Scientist: A phenylalanine on one of the target's helices sits among the starting nanobody's hydrophobic side chains. The target is a YCII-related domain-containing protein from Pseudomonadota.

Target sequence: MQFLCACYYDLDAFARFQPEDFKKLGEICAPHDARLKASGKVSLIGSLSLPNDFRTLRAQKNGAVTDEPGPYEQTRQPFGAFFIVEAENMDEAVRIARLHPGTHLGDMMAGGIEIRPIESLERL

Starting nanobody: ELQLVESGGGLVQAGGSLTVSCAASGFRFSGGIWGWSRQAPGKERELVAYILDDTRTLYEDTVKGRFTISRDNAKNTLYLQMNSLKPEDTAMYYCARFRIFALSSWYWGQGTQVTVSG

Predicted complex (target, then binder):
């Protein structure tokens, strides 16, 4: 089974960061990222740009499509990264996702990882 | 694709000034976290200056008051103005983007050499 792990990050924490906080962030995250990658259970990792770089298209009732700068939903904890886990079940997917750096930052920032079963995946 | 290209390095006398620049493609500078790092021979790479959002600049203590980071979003270019240069400022200078949502990763250019003599 495949699981989409959606990572949500705390923009308010980054706004408060001093130089030392970026160093500490790197020191915490690097070994956890290495362990996640070494698990052999992650098939894809993506990091997204900041929400200010987004465009949002919305279909309208009259068949029109609006195209607006910015994210679909305004939030201080945006969806910012993802990874795909190969696991037999949700419990295994959770164990693998706990290796991700985002589960080790509770002292520095809010945010989290949402683990979603993928019901179908097609490569064209 | 993503590319950071530094330029403007060279040889300069102690007490002199130099501006290095970084051109980016594939990214917008606006709204990001961007900076300059340096690596001297036999030393670890260190961050020396960066811009957080559009309003906040931060500097390492050893360069504070001498170096100024700025950006021109229209030209998609980052600058480091270096004044009162010292021999210990001799290093390879790298343009850097902090990938906020990669958490542990700074993306680096190839660097430009600054050599301060005297």

Colleague: That is target F22, touching binder I33, Y50, L52 and F98. Numbering is sequential along each chain, not an antibody scheme. All structures and outcomes here are model predictions, and experiments might show something different.

Scientist: Calling the best design so far the parent, what do I100→L and A102→S in CDR3 do?

Colleague: The mutant ranks about level with the parent. L100 keeps target F14 and adds Y9, while position 102 trades a glancing contact with target S47 for one with D33. Binder R28 loses its salt bridge to target D53.

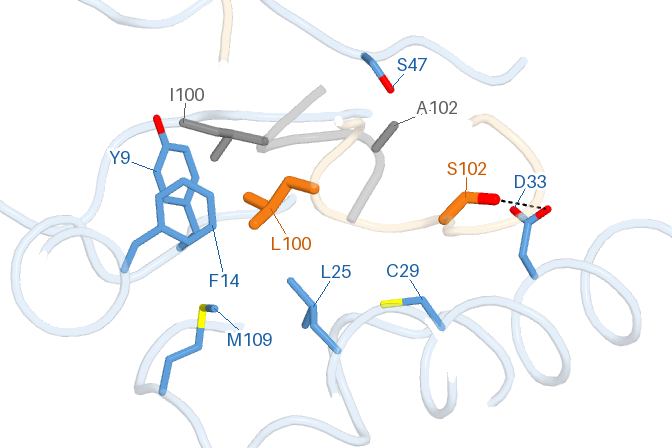
I100→L and A102→S, with old side chains in gray, new ones in orange, and target residues including Y9, F14 and D33 in blue. The close-ups each come from a single predicted structure, whose polar contacts are dashed; the text counts only contacts that most of the models share.

Scientist: What about R56→E in CDR2?

Colleague: It ranks worse. R56 hydrogen-bonds to the target backbone at A15 and F17. Glutamate cannot donate those bonds and may be repelled by the carbonyl oxygens, though the mutant's placement is uncertain.

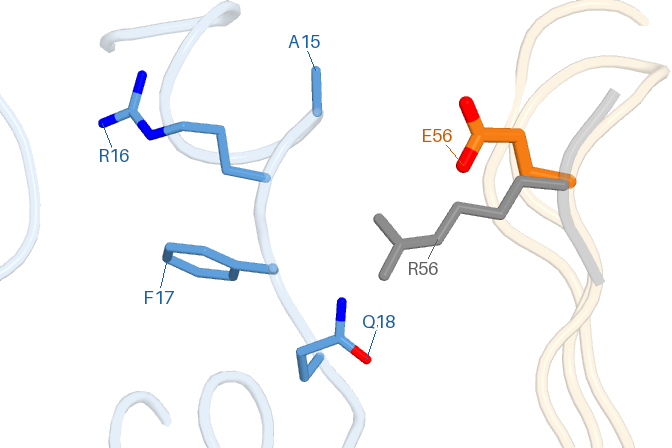
R56→E laid onto the parent's pose, near target A15 and F17.

Scientist: And R56→N?

Colleague: Predicted binding hardly changes. Asparagine only grazes target A15, but the pose shifts: binder G31 bonds to target L50, and binder L47 meets target P19 and F22. Those gains may offset the lost arginine bonds.

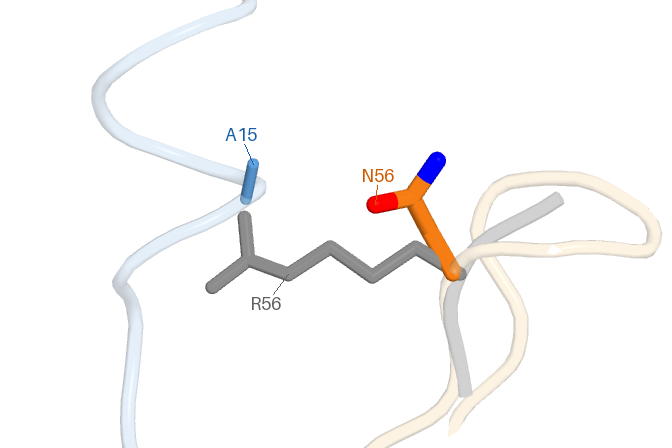
R56→N near target A15, with the old binder laid onto the new pose.

Scientist: How do F101→S and A102→S fare?

Colleague: They come out far ahead in the prediction and carry forward. F101 lies against target Y9, L11, L50 and their neighbours. In a shifted pose, S101 instead hydrogen-bonds to target S47, on a strand, and H100, while S102 rests on target D33. In CDR1, S30 and G31 gain bonds to target N52 and L50. Removing the ring may let the loop settle against the strand, but neither mutation is tested alone.

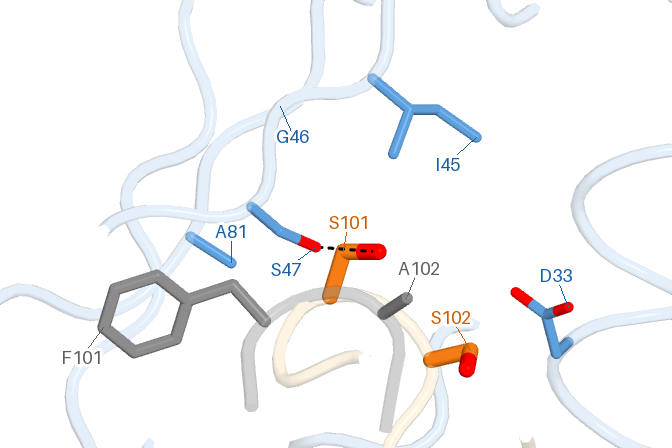
F101→S and A102→S near target D33 and S47, with the old binder laid onto the new pose.

Scientist: What does R56→K do?

Colleague: The ranking barely moves, so the parent stays. R56 now just leans on target A15, and lysine finds no lasting contact, suggesting that this touch contributes little.

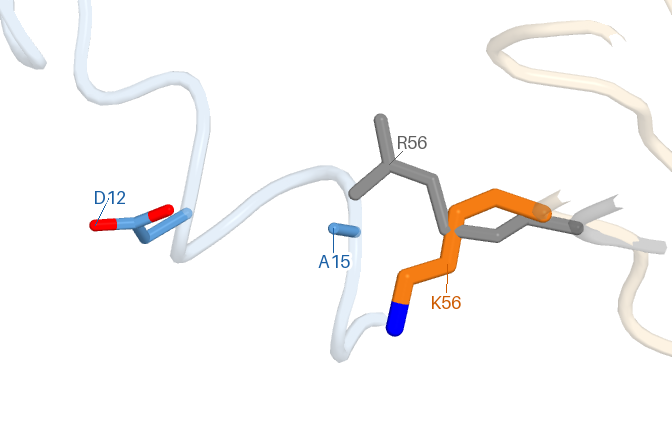
R56→K near target D12 and A15.

Scientist: And S104→H with W106→I, in CDR3?

Colleague: That mutant is far less likely to bind, by the model. S104 fits against target G26, C29 and A30 along a helix, and W106 covers target F22. Histidine may crowd the helix, or isoleucine leave F22 exposed, but there is no reliable pose to settle it.

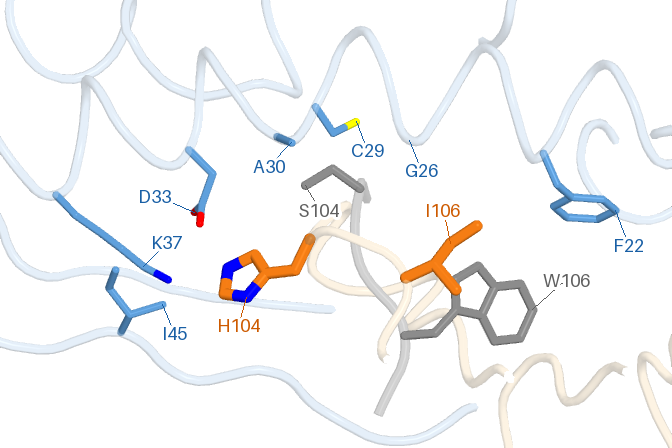
S104→H and W106→I near target F22, G26, C29 and A30.

Scientist: What about Y50→F with L103→V?

Colleague: The modelled interaction gets much weaker. Without its hydroxyl, position 50 in CDR2 loses its bonds to the backbone of target F14 and F17 and touches only P19. L103 reaches target Y9, L25, C29 and L105, whereas the shorter valine retains only L105. Either loss could matter.

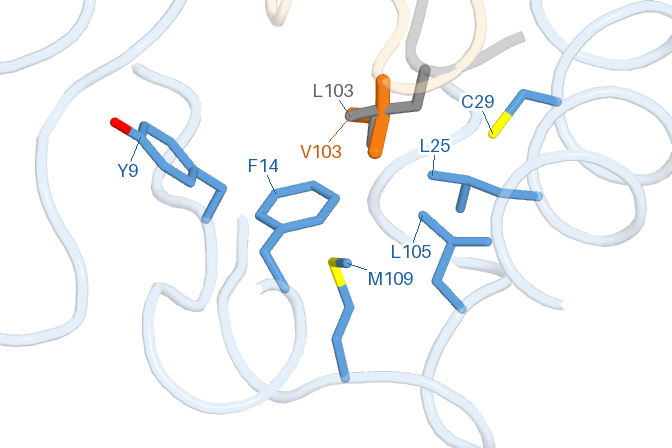
L103→V near target Y9, L25, C29 and L105.

Scientist: How does Y59→H do?

Colleague: It roughly ties with the parent in the prediction. Either ring only skims target P19, so this CDR2 position seems peripheral.

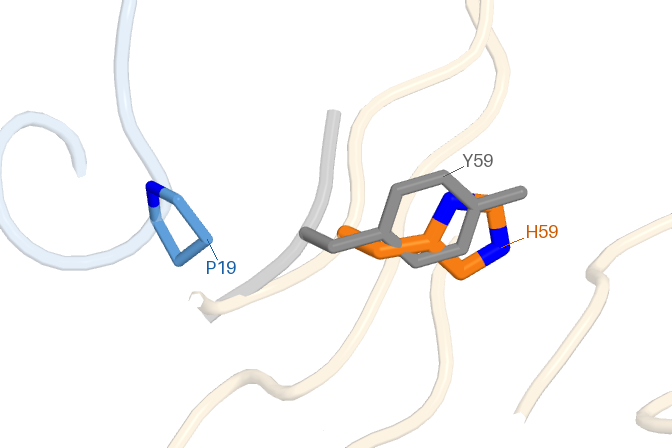
Y59→H near target P19.

Scientist: And R56→K together with I100→L?

Colleague: The pair is predicted to boost binding, and this mutant becomes the parent. K56 bonds to the backbone of target A15. L100 keeps isoleucine's contacts with target Y9 and G80, adds F14 and L50, and bonds through its backbone to Y9 and S47. Binder R97 also gains a bond to target S49. Since R56→K alone changes little, leucine's shape probably makes the difference in this setting, although it brings no gain alongside A102→S in the starting design.

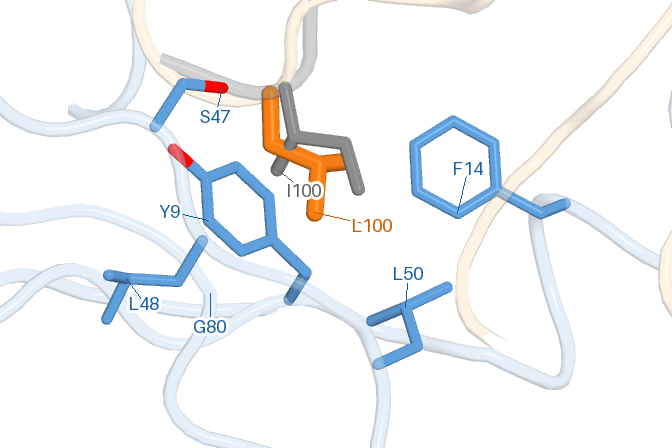
I100→L near target Y9, F14, S47 and L50.

Scientist: What happens with S101→A?

Colleague: It ranks about the same, and serine stays. Alanine preserves the packing against target S47 and the bonds to S47 and H100. These use the binder's backbone, so the hydroxyl looks dispensable.

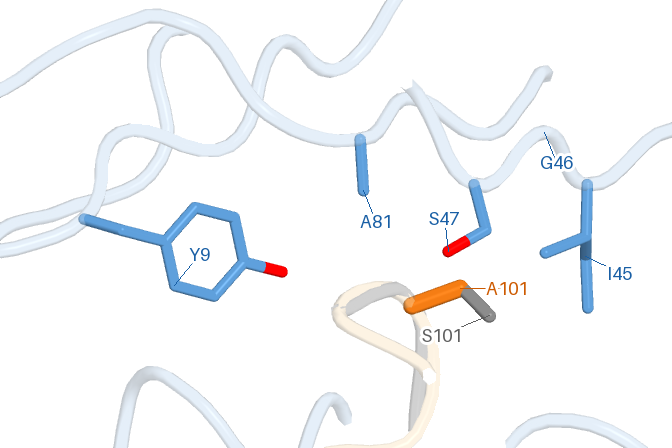
S101→A near target G46 and S47.

Scientist: And R97→Y with L100→V?

Colleague: They come out behind in the prediction. Tyrosine loses arginine's bond to target S49. Valine still touches target Y9 and F14, but gives up L50, G80 and the backbone bonds as the pose shifts. Its short, beta-branched side chain may fit poorly, though the two effects cannot be separated.

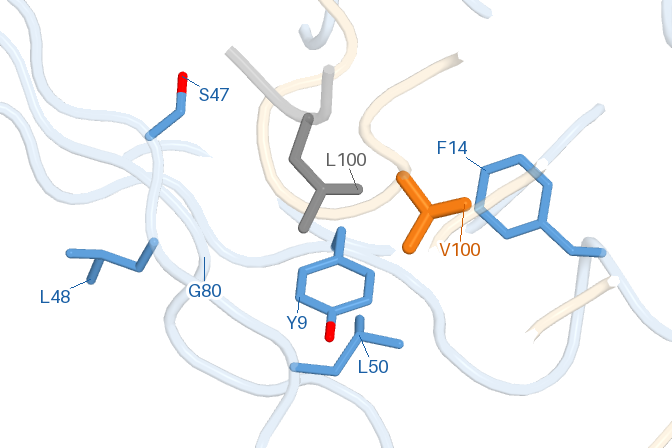
L100→V near target Y9, F14, L50 and G80.

Scientist: What about L52→E and K56→F in CDR2?

Colleague: This mutant ranks far worse. L52 nestles against target F14 and A15, which glutamate scarcely reaches. F56 still touches A15 but loses the hydrogen bond. A charge beside that nonpolar patch is plausibly costly, but either mutation may contribute.

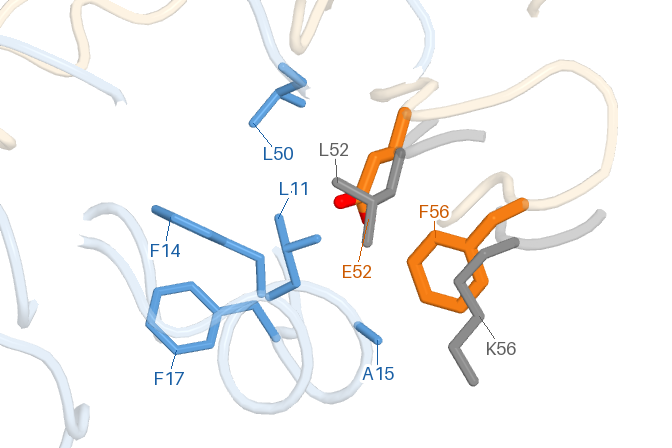
L52→E and K56→F near target F14 and A15.

Scientist: How does L58→A fare?

Colleague: It is more likely to bind, by the model, and carries forward. Leucine brushes the target from A15 to P19, and alanine only from F17 to P19. The contacts don't explain the gain.

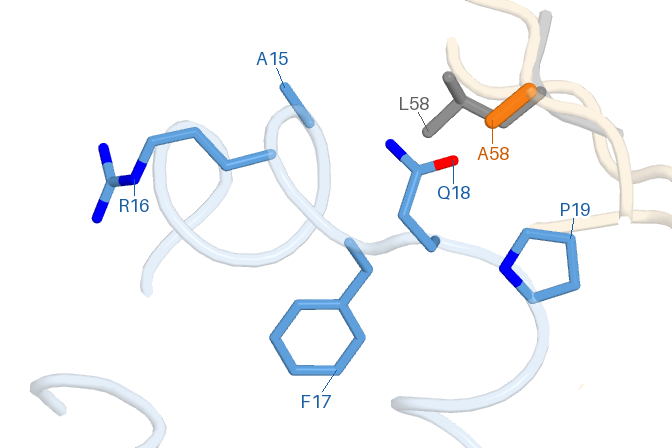
L58→A near target F17, Q18 and P19.

Scientist: And K56→R with F98→L?

Colleague: Modelled binding holds about steady, and the parent is kept. Arginine touches target A15 without lysine's bond and sits near the like charge of target R76. L98 keeps target F14 and F22 but loses L25, so a smaller hydrophobic residue seems tolerable in this CDR3 position.

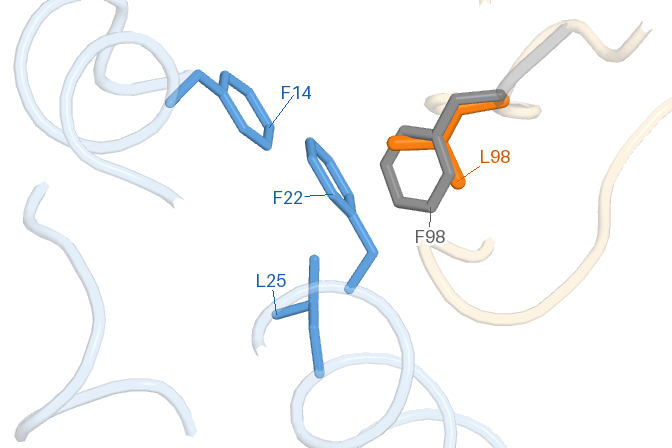
F98→L near target F14, F22 and L25.

Scientist: What do D53→A and L100→D in the binder do?

Colleague: They are predicted to diminish binding. Alanine removes a CDR2 salt bridge to target R76. D100 holds on to target Y9 but loses F14, S47, L50 and G80. The cost could lie in the missing bridge, a charge in nonpolar surroundings, or both.

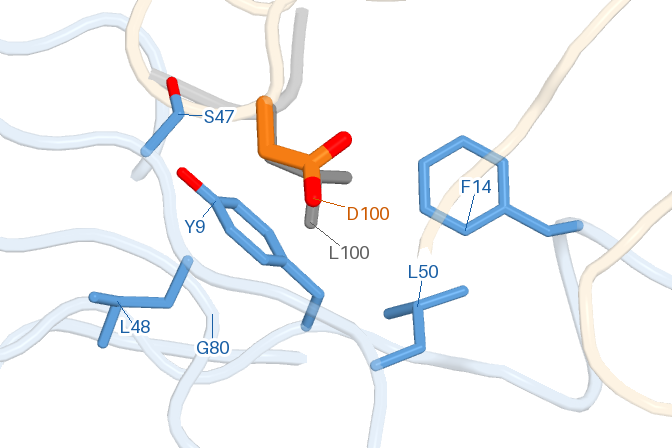
L100→D near target Y9, F14 and L50.

Scientist: And L103→V with W106→R?

Colleague: The mutant falls far behind in the prediction. Valine keeps target Y9 and L25 but loses C29 and L105, and arginine has no stable contact to replace tryptophan's with target F22. Both changes strip away hydrophobic packing, a likely cause.

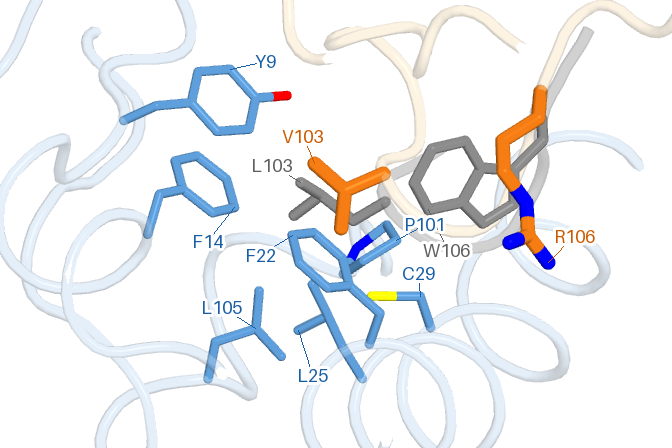
L103→V and W106→R near target F22, L25, C29 and L105.

Scientist: What about R28→T with Y50→K?

Colleague: The modelled interaction gets stronger, and both mutations are kept. R28 only rests against target D53, whereas threonine hydrogen-bonds to it and to target S49. K50 retains tyrosine's bonds to the backbone of target F14 and F17, adds A15, and still lies against F22. Its ammonium group probably suits those clustered carbonyls, but neither mutation can take sole credit.

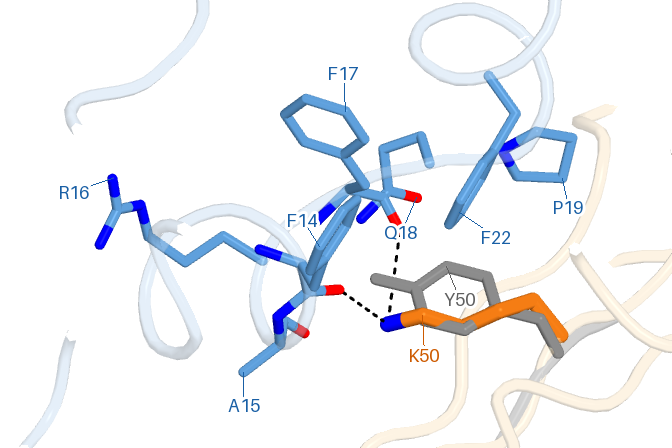
Y50→K near target F14, A15, F17 and F22.

Scientist: Which design ranks best overall?

Colleague: That one, far ahead of the start in the prediction. It carries R28→T, Y50→K, R56→K, L58→A, I100→L, F101→S and A102→S.

Final sequence: ELQLVESGGGLVQAGGSLTVSCAASGFTFSGGIWGWSRQAPGKERELVAKILDDTKTAYEDTVKGRFTISRDNAKNTLYLQMNSLKPEDTAMYYCARFRLSSLSSWYWGQGTQVTVSG

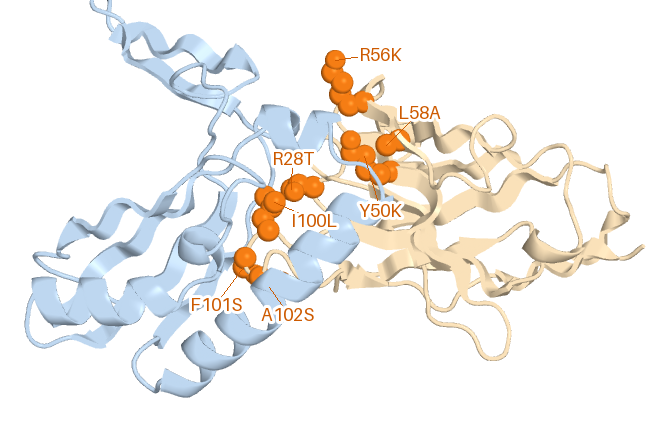
The final complex, with the target pale blue, the binder pale orange and side chains that differ from the start as orange spheres.

Scientist: So what does this target want from a binder?

Colleague: The predictions favor hydrophobic cover for target F14 and F22, supplied by binder I33, L52, F98 and W106, and leucines at 100 and 103 around target Y9. They favor a small residue at binder 101, whose backbone bonds to target S47, with serines at 102 and 104 against the helix. Hydrogen bonds surround this core: binder K50 meets the target backbone at F14, A15 and F17, binder T28 reaches target S49 and D53, and binder G31 pairs with target L50.

They disfavor glutamate at binder 56. On the less certain evidence of paired mutations, they also argue against acids at 52 or 100, valine at 100 or 103, bulky rings at 101 or 104, and losing either W106 or the hydrogen-bond donor at 50.